# Designing a minibinder against a phage head-tail adaptor

A proline in a loop of the target, a phage head-tail adaptor from the Terrabacteria group, sits among aromatic side chains of the starting 65-residue minibinder. Every structure and binding effect described here is computed rather than measured.

Target sequence: MRGERVTVLAQVEDGVDEMGAPTSTWQVEATVDDVLVAPAGTSDLGGSIRPDGVQVDLTLHMPKGYTASLKGRRVQVRGATYEVVGDPQSYTTANTPGRWNRPVDVKEVSG

Starting binder: SLPKYGDDFDIDNASSAELAEAFAVYFENLRREGYSEQGLARYREMARVIRMFWARYLREKAAAQ

The predicted pose of the binder on its target:
């Protein structure tokens, strides 16, 4: 039983524009193997819309070995880019059966 | 105490009954730590997803034999 490989992108500030506003680029932070990729709406949580009204397209289930923060990250899944919603936390106080402990809601980035 | 679960649980070779029992133990431990049934909803969703991929894995394994 195995998941799929995904790519985690972090936004890195790389300067300012003529108005003094920060500019940035998206850079690869990690490649993560064994990620379970599930469609949103397979949940008992009432479908693909979070309580704060944010549309969710997928829920990723990160492997226990990947402990880095996903807040503000994007994730590439099968060539499409998704934005991580919120600040997903791992379920670390009780050992889940299997290799996954962190559900991550994502939505597809337009364009 | 409770049966072996978590990192020691061999999901690739588990029966349906063993997987169901492993999650039952996991949720009972969370309830003992004070999680309400509403607080467990996200954990239940994760369990459902894991079981779904496990069922696909069993079908693929059977088809390869």
């Amino acid at each position: 039983m195995r998941g799929e490989r995904v790519t985690v992108l972090a936004q890195v500030e790389d300067g300012v524009d003529e108005m003094g506003a920060p500019t940035s680029t998206w850079q690869v932070e990690a490649t993560v193997d064994d990620v379970l990729v599930a469609p949103a709406g397979t949940s008992d949580l009432g479908g693909s819309i979070r309580p704060d009204g944010v549309q969710v397209d997928l829920t990723l289930h990160m492997p226990k070995g990947y402990t880095a923060s996903l807040k503000g990250r994007r994730v590439q899944v099968r060539g499409a880019t998704y934005e991580v919603v919120g600040d997903p936390q791992s379920y670390t106080t009780a050992n889940t059966p299997g290799r996954w402990n962190r559900p991550v809601d994502v939505k597809e980035v337009s364009g | 105490s409770l049966p072996k679960y978590g990192d020691d649980f061999d999901i690739d070779n588990a029966s349906s009954a063993e997987l169901a029992e492993a999650f039952a133990v996991y949720f009972e431990n969370l309830r003992r730590e004070g999680y309400s049934e509403q607080g467990l909803a996200r954990y239940r969703e994760m369990a459902r997803v894991i079981r779904m991929f496990w069922a696909r894995y069993l079908r693929e394994k059977a088809a390869a034999q």

That proline is target P97, and it meets the binder's first helix and N-terminal loop. The second helix lies across the target's strands and neighbouring loops. Each step changes the template, meaning the best design so far, and is compared with it.

## Step 1

What do R42I and F53T, both in the second helix, do together?

The predicted effect is negative. Binder R42 forms a salt bridge with target D105, while binder F53 rests on target L36 and V37. The variant cannot be placed reliably on the target. Losing either the charge or the ring could be responsible, and neither change is kept.

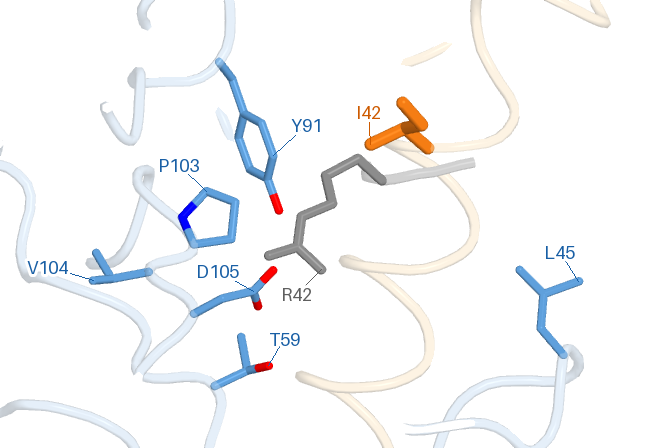
R42I near target Y91, P103 and D105, with the old side chain gray, the new one orange and target residues blue. Dashes in these pictures mark polar contacts in a single prediction; some don't hold up in repeat predictions, and the text doesn't count them.

## Step 2

How does the binder fare with Y5T in its N-terminal loop and F53I?

Predicted affinity falls. In the template, Y5 touches target N95 and F53 covers target L36 and V37. Both rings give way to smaller, branched side chains that may not reach as far, but no dependable complex emerges to show this.

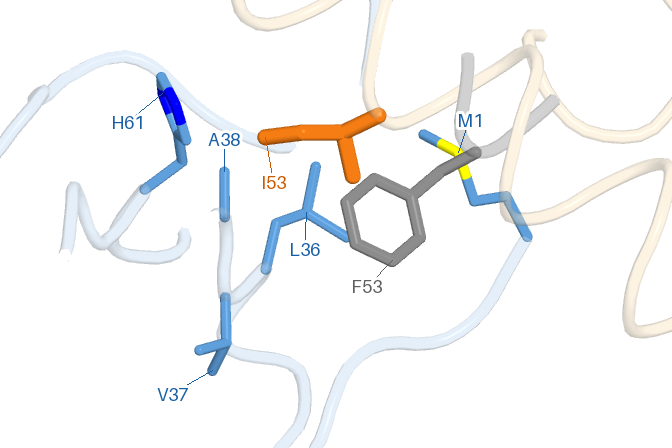
F53I beside target L36, V37 and A38.

## Step 3

What follows from pairing Y35S, between the helices, with E45V in the second helix?

The variant is less likely to bind, by the model. Binder Y35 only grazes target T93, whereas binder E45 makes a hydrogen bond to target S43 that a valine side chain cannot. That loss may matter, though the changes are not separated and the new arrangement is uncertain.

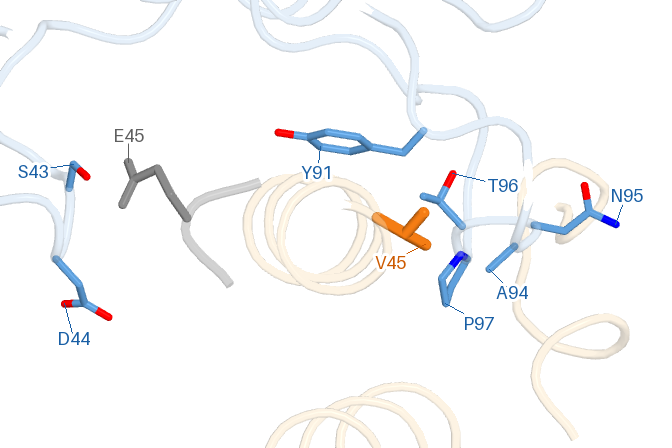
E45V, laid onto the template's pose, with target S43, D44 and Y91.

## Step 4

Suppose F23I in the first helix accompanies W54M in the second. What happens?

The pair has a negative predicted effect. Binder F23 lies against target P97, and binder W54 against target M1. The replacements are still hydrophobic, so the missing flat rings are a plausible cause, but the model finds no convincing way to seat this variant.

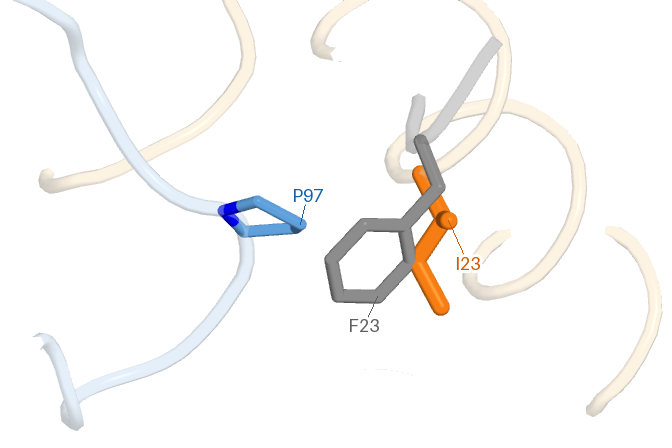
F23I next to target P97.

## Step 5

What does A22F do in the first helix?

It lowers predicted affinity. The small methyl group of binder A22 already touches target P97. A phenyl ring probably overcrowds this spot, although the variant's position is too uncertain to confirm a clash.

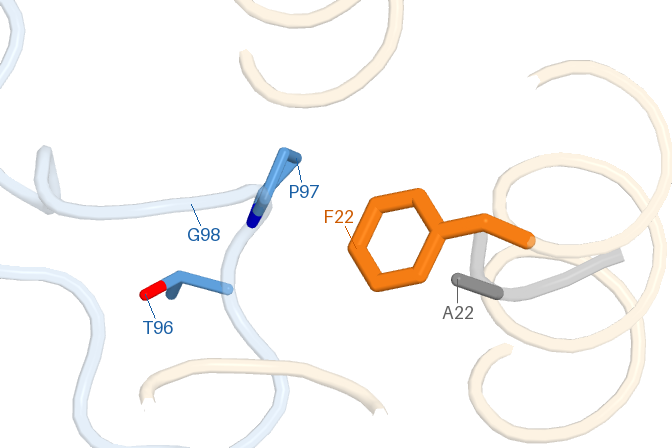
A22F with target T96, P97 and G98.

## Step 6

How do F53H and A55R affect the design?

Predicted affinity is about level, and the template stands. Binder H53 still touches target L36 and hydrogen-bonds to the backbone of target V37, while binder Y5 leaves target N95. Position 55 makes no lasting contact as either residue. Histidine appears to be a workable substitute for the phenyl ring.

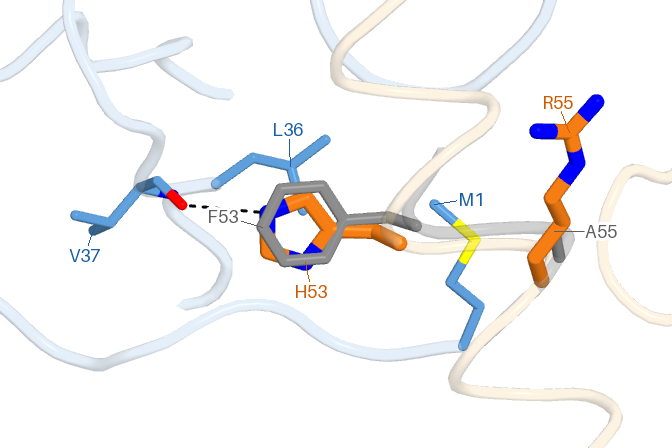
F53H and A55R with target M1, L36 and V37.

## Step 7

What comes of Y57W, late in the second helix?

The predicted effect is roughly neutral, so the change is not kept. Either ring rests on target M1, and the larger one finds no additional partner. Elsewhere, binder Y5 again loses its contact with target N95.

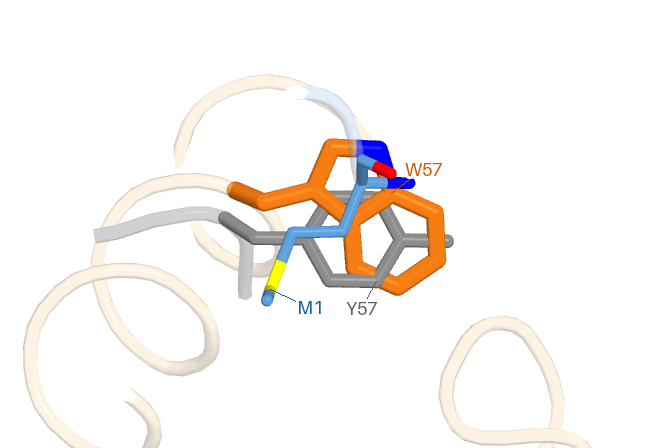
Y57W beside target M1.

## Step 8

What is the effect of F53L on its own?

By the model, binding becomes less likely. No trustworthy pose shows whether leucine still reaches target L36 and V37. Variants with threonine, isoleucine or leucine here all rank lower, while the one with histidine holds level, suggesting that a flat ring matters more than hydrophobicity alone.

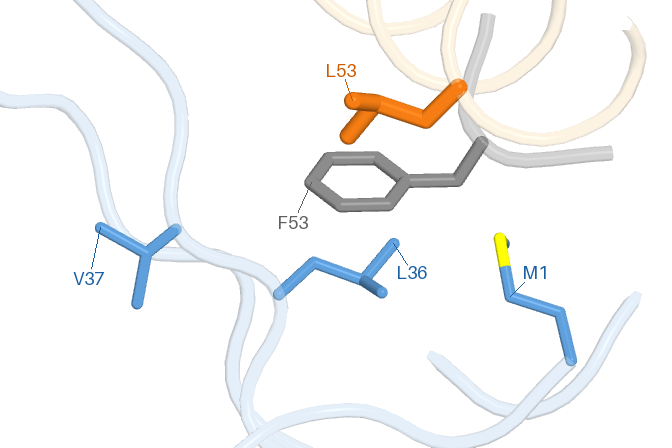
F53L with target M1, L36 and V37.

## Step 9

How does the design respond to A41L, early in the second helix?

Predicted affinity hardly moves. Binder A41 just brushes target L45, and leucine makes no consistent contact, so this position seems peripheral. The starting design remains the template.

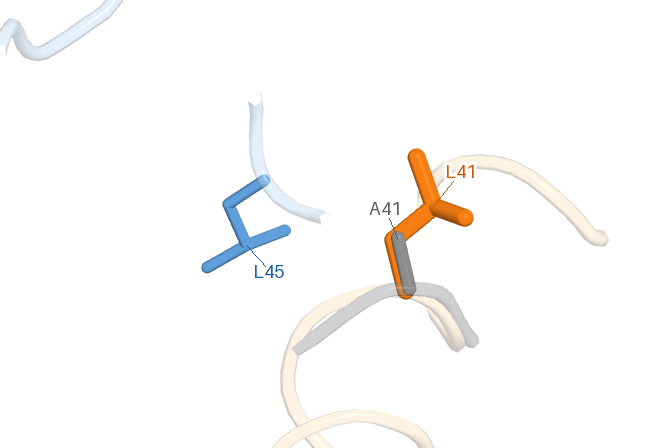
A41L near target L45.

## Step 10

What happens with F23H in the first helix?

Predicted affinity rises, and this variant becomes the template. Histidine sits against target P97 as phenylalanine does. Farther off, binder L30 and Y35 come to rest on target Y91, and the backbone of binder G39 hydrogen-bonds to it, while binder W54 loosens from target M1. A shift in the binder's seating may explain the gain, since the local contact does not.

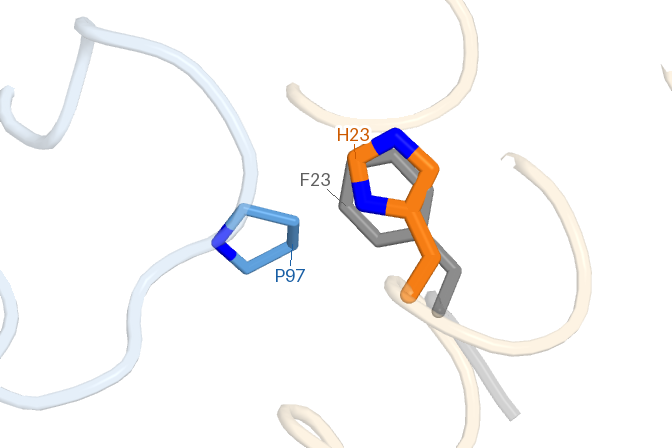
F23H next to target P97.

## Step 11

What results from D7E in the N-terminal loop together with W54H?

The predicted effect is positive, and both changes are carried forward. Binder D7's salt bridge with target K64 dwindles to a glancing contact for E7, but binder H54 settles against target M1, which the tryptophan now scarcely reaches.

Binder D12 gains a salt bridge with target R99 and binder M46 meets target P103, although D12's packing on target M1 and some contacts with target Y91 lapse. The smaller ring may fit better, but neither change can be credited alone.

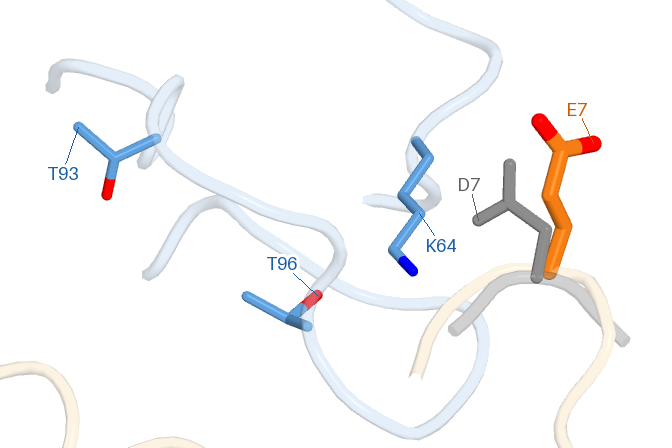
D7E with target K64, T93 and T96.

## Step 12

How does R42P in the second helix compare with the template?

It is less likely to bind, by the model, and is dropped. Binder P42 touches target Y91 but gives up arginine's salt bridge with target D105 and its contact with target P103. Proline also lacks the backbone NH used in helical hydrogen bonds, so both lost charge and helix strain may contribute.

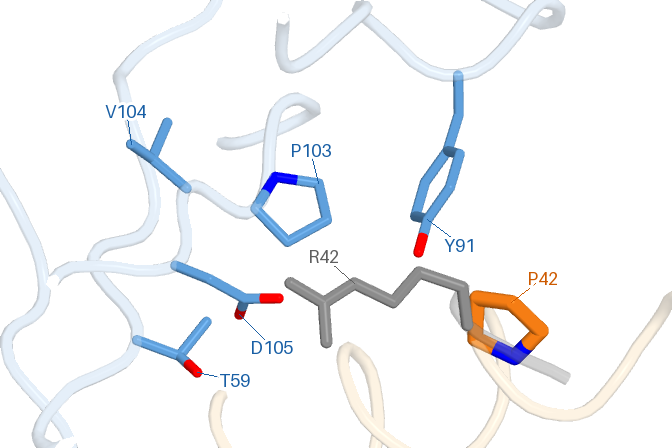
R42P among target Y91, P103 and D105.

## Step 13

What does I50P do in the middle of that helix?

Predicted affinity falls steeply. Binder P50 keeps isoleucine's contact with target W100 and even adds target L36. However, binder R42 loses its salt bridge with target D105, and binder M46 leaves target H61. A mid-helix proline likely distorts the scaffold that positions these side chains.

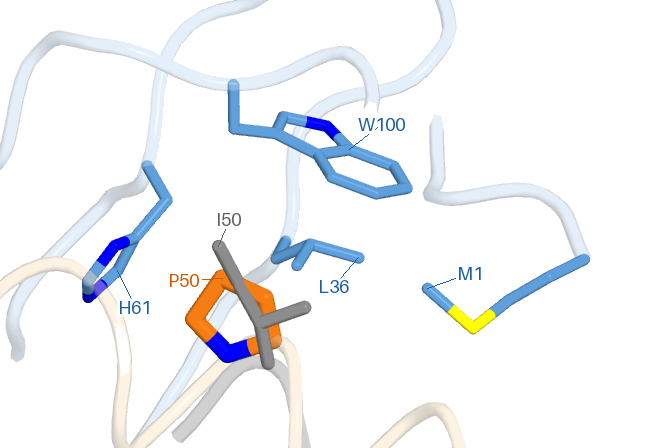
I50P with target L36, H61 and W100.

## Step 14

What is the result of Y26F in the first helix?

The change has a negative predicted effect. The ring still lies along target N95, T96 and P97 and now reaches A94, while binder L30 loses target Y91. Only a hydroxyl has been removed, which suggests that a polar group is useful beside this target loop.

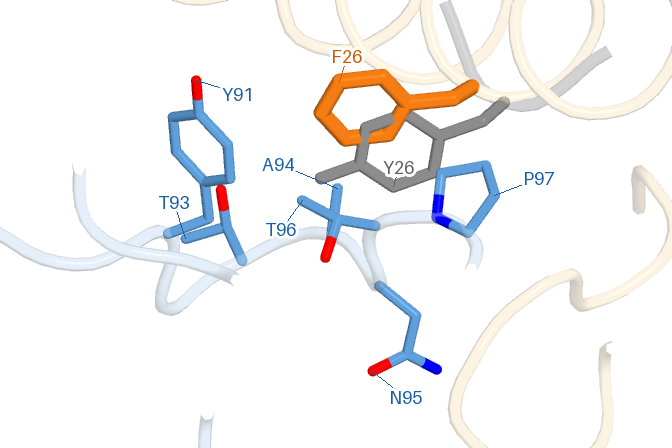
Y26F along target A94, N95, T96 and P97.

## Step 15

What is the result of Y26N at the same position?

The design is more likely to bind, by the model, and becomes the template. Binder N26 keeps target N95 and P97 but not T96. Binder E33 now hydrogen-bonds to target N95, and the backbones of binder G39 and Y43 to target Y91, while binder I50 leaves target W100. A small polar residue may let the binder settle closer, consistent with phenylalanine faring worse than tyrosine.

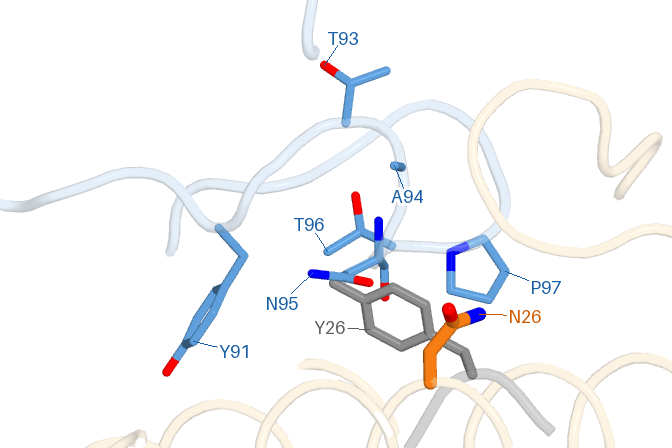
Y26N with target Y91, N95 and P97.

## Step 16

What do V49H and Y57V do together in the second helix?

The predicted effect is strongly negative. Binder H49 keeps target A38 and H61, adds T59 and hydrogen-bonds to H61, and binder V57 still touches target M1. Yet hydrogen bonds from binder E33 to target N95 and from binder E45 to target S43 disappear. The bulkier histidine may displace the helix, though losing the ring at 57 could also contribute.

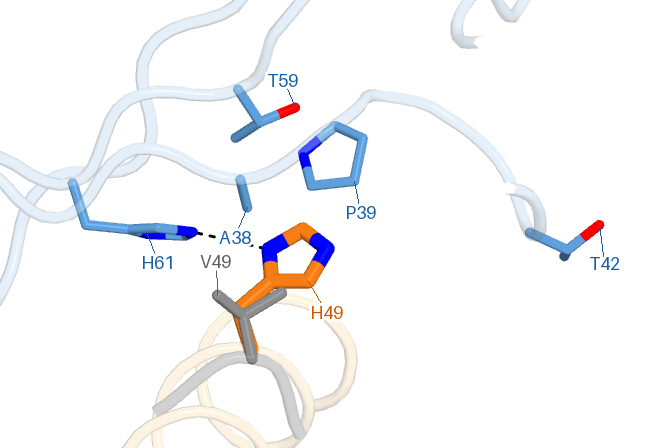
V49H facing target A38, T59 and H61.

## Step 17

What happens when H23F restores the starting residue?

Predicted affinity stays about the same, and the template keeps H23. Either ring lies on target P97. Binder E7 and E45 gain hydrogen bonds to target T93 and T42, those to target N95 and S43 are lost, and binder R42 nears the like-charged target R50. Histidine's earlier advantage apparently depends on the rest of the sequence.

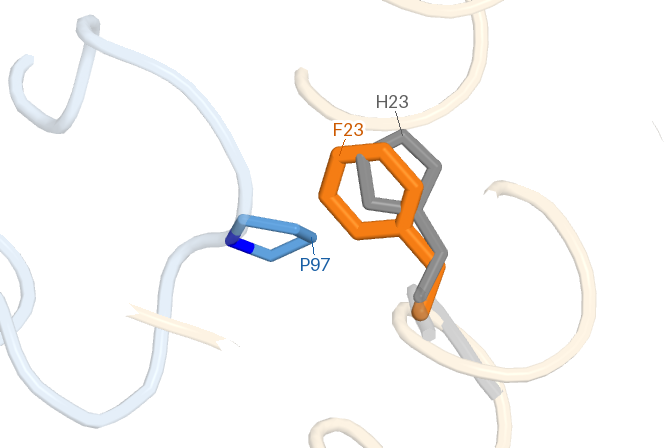
H23F next to target P97.

## What this target wants

The best design is the one from step 15, carrying D7E, F23H, Y26N and W54H. Its predicted binding ranks far above that of the starting design, and its interface is modelled with confidence.

Final binder: SLPKYGEDFDIDNASSAELAEAHAVNFENLRREGYSEQGLARYREMARVIRMFHARYLREKAAAQ

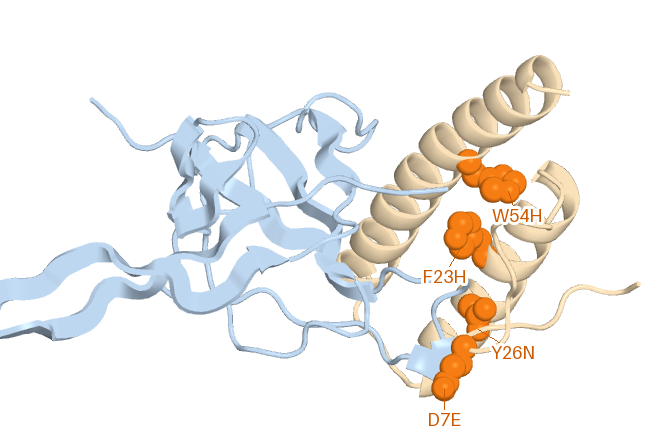
The final complex, with the target pale blue, the binder pale orange and side chains that differ from the start as orange spheres.

Around target P97, the predictions favor binder F9, a small residue at 22, a ring at 23 and a compact polar side chain at 26. Nearby, the best design hydrogen-bonds to target N95 through E33 and surrounds target Y91 with L30, Y35 and the start of the second helix.

Along that helix, they favor arginine at 42 for target D105, glutamate at 45 for target S43, valine at 49 against target A38 and H61, and a flat ring at 53 over target L36 and V37. The evidence for 45 and 49 comes only from paired changes. Binder M46 lies among target H61, Y91, N101 and P103, while binder I11, D12, H54 and Y57 gather around target M1.

The predictions disfavor proline in the second helix, bulk at 22 and possibly 49, a purely nonpolar ring at 26, and aliphatic replacements at 53. They also argue against adding local contacts at the cost of polar pairings elsewhere in the interface.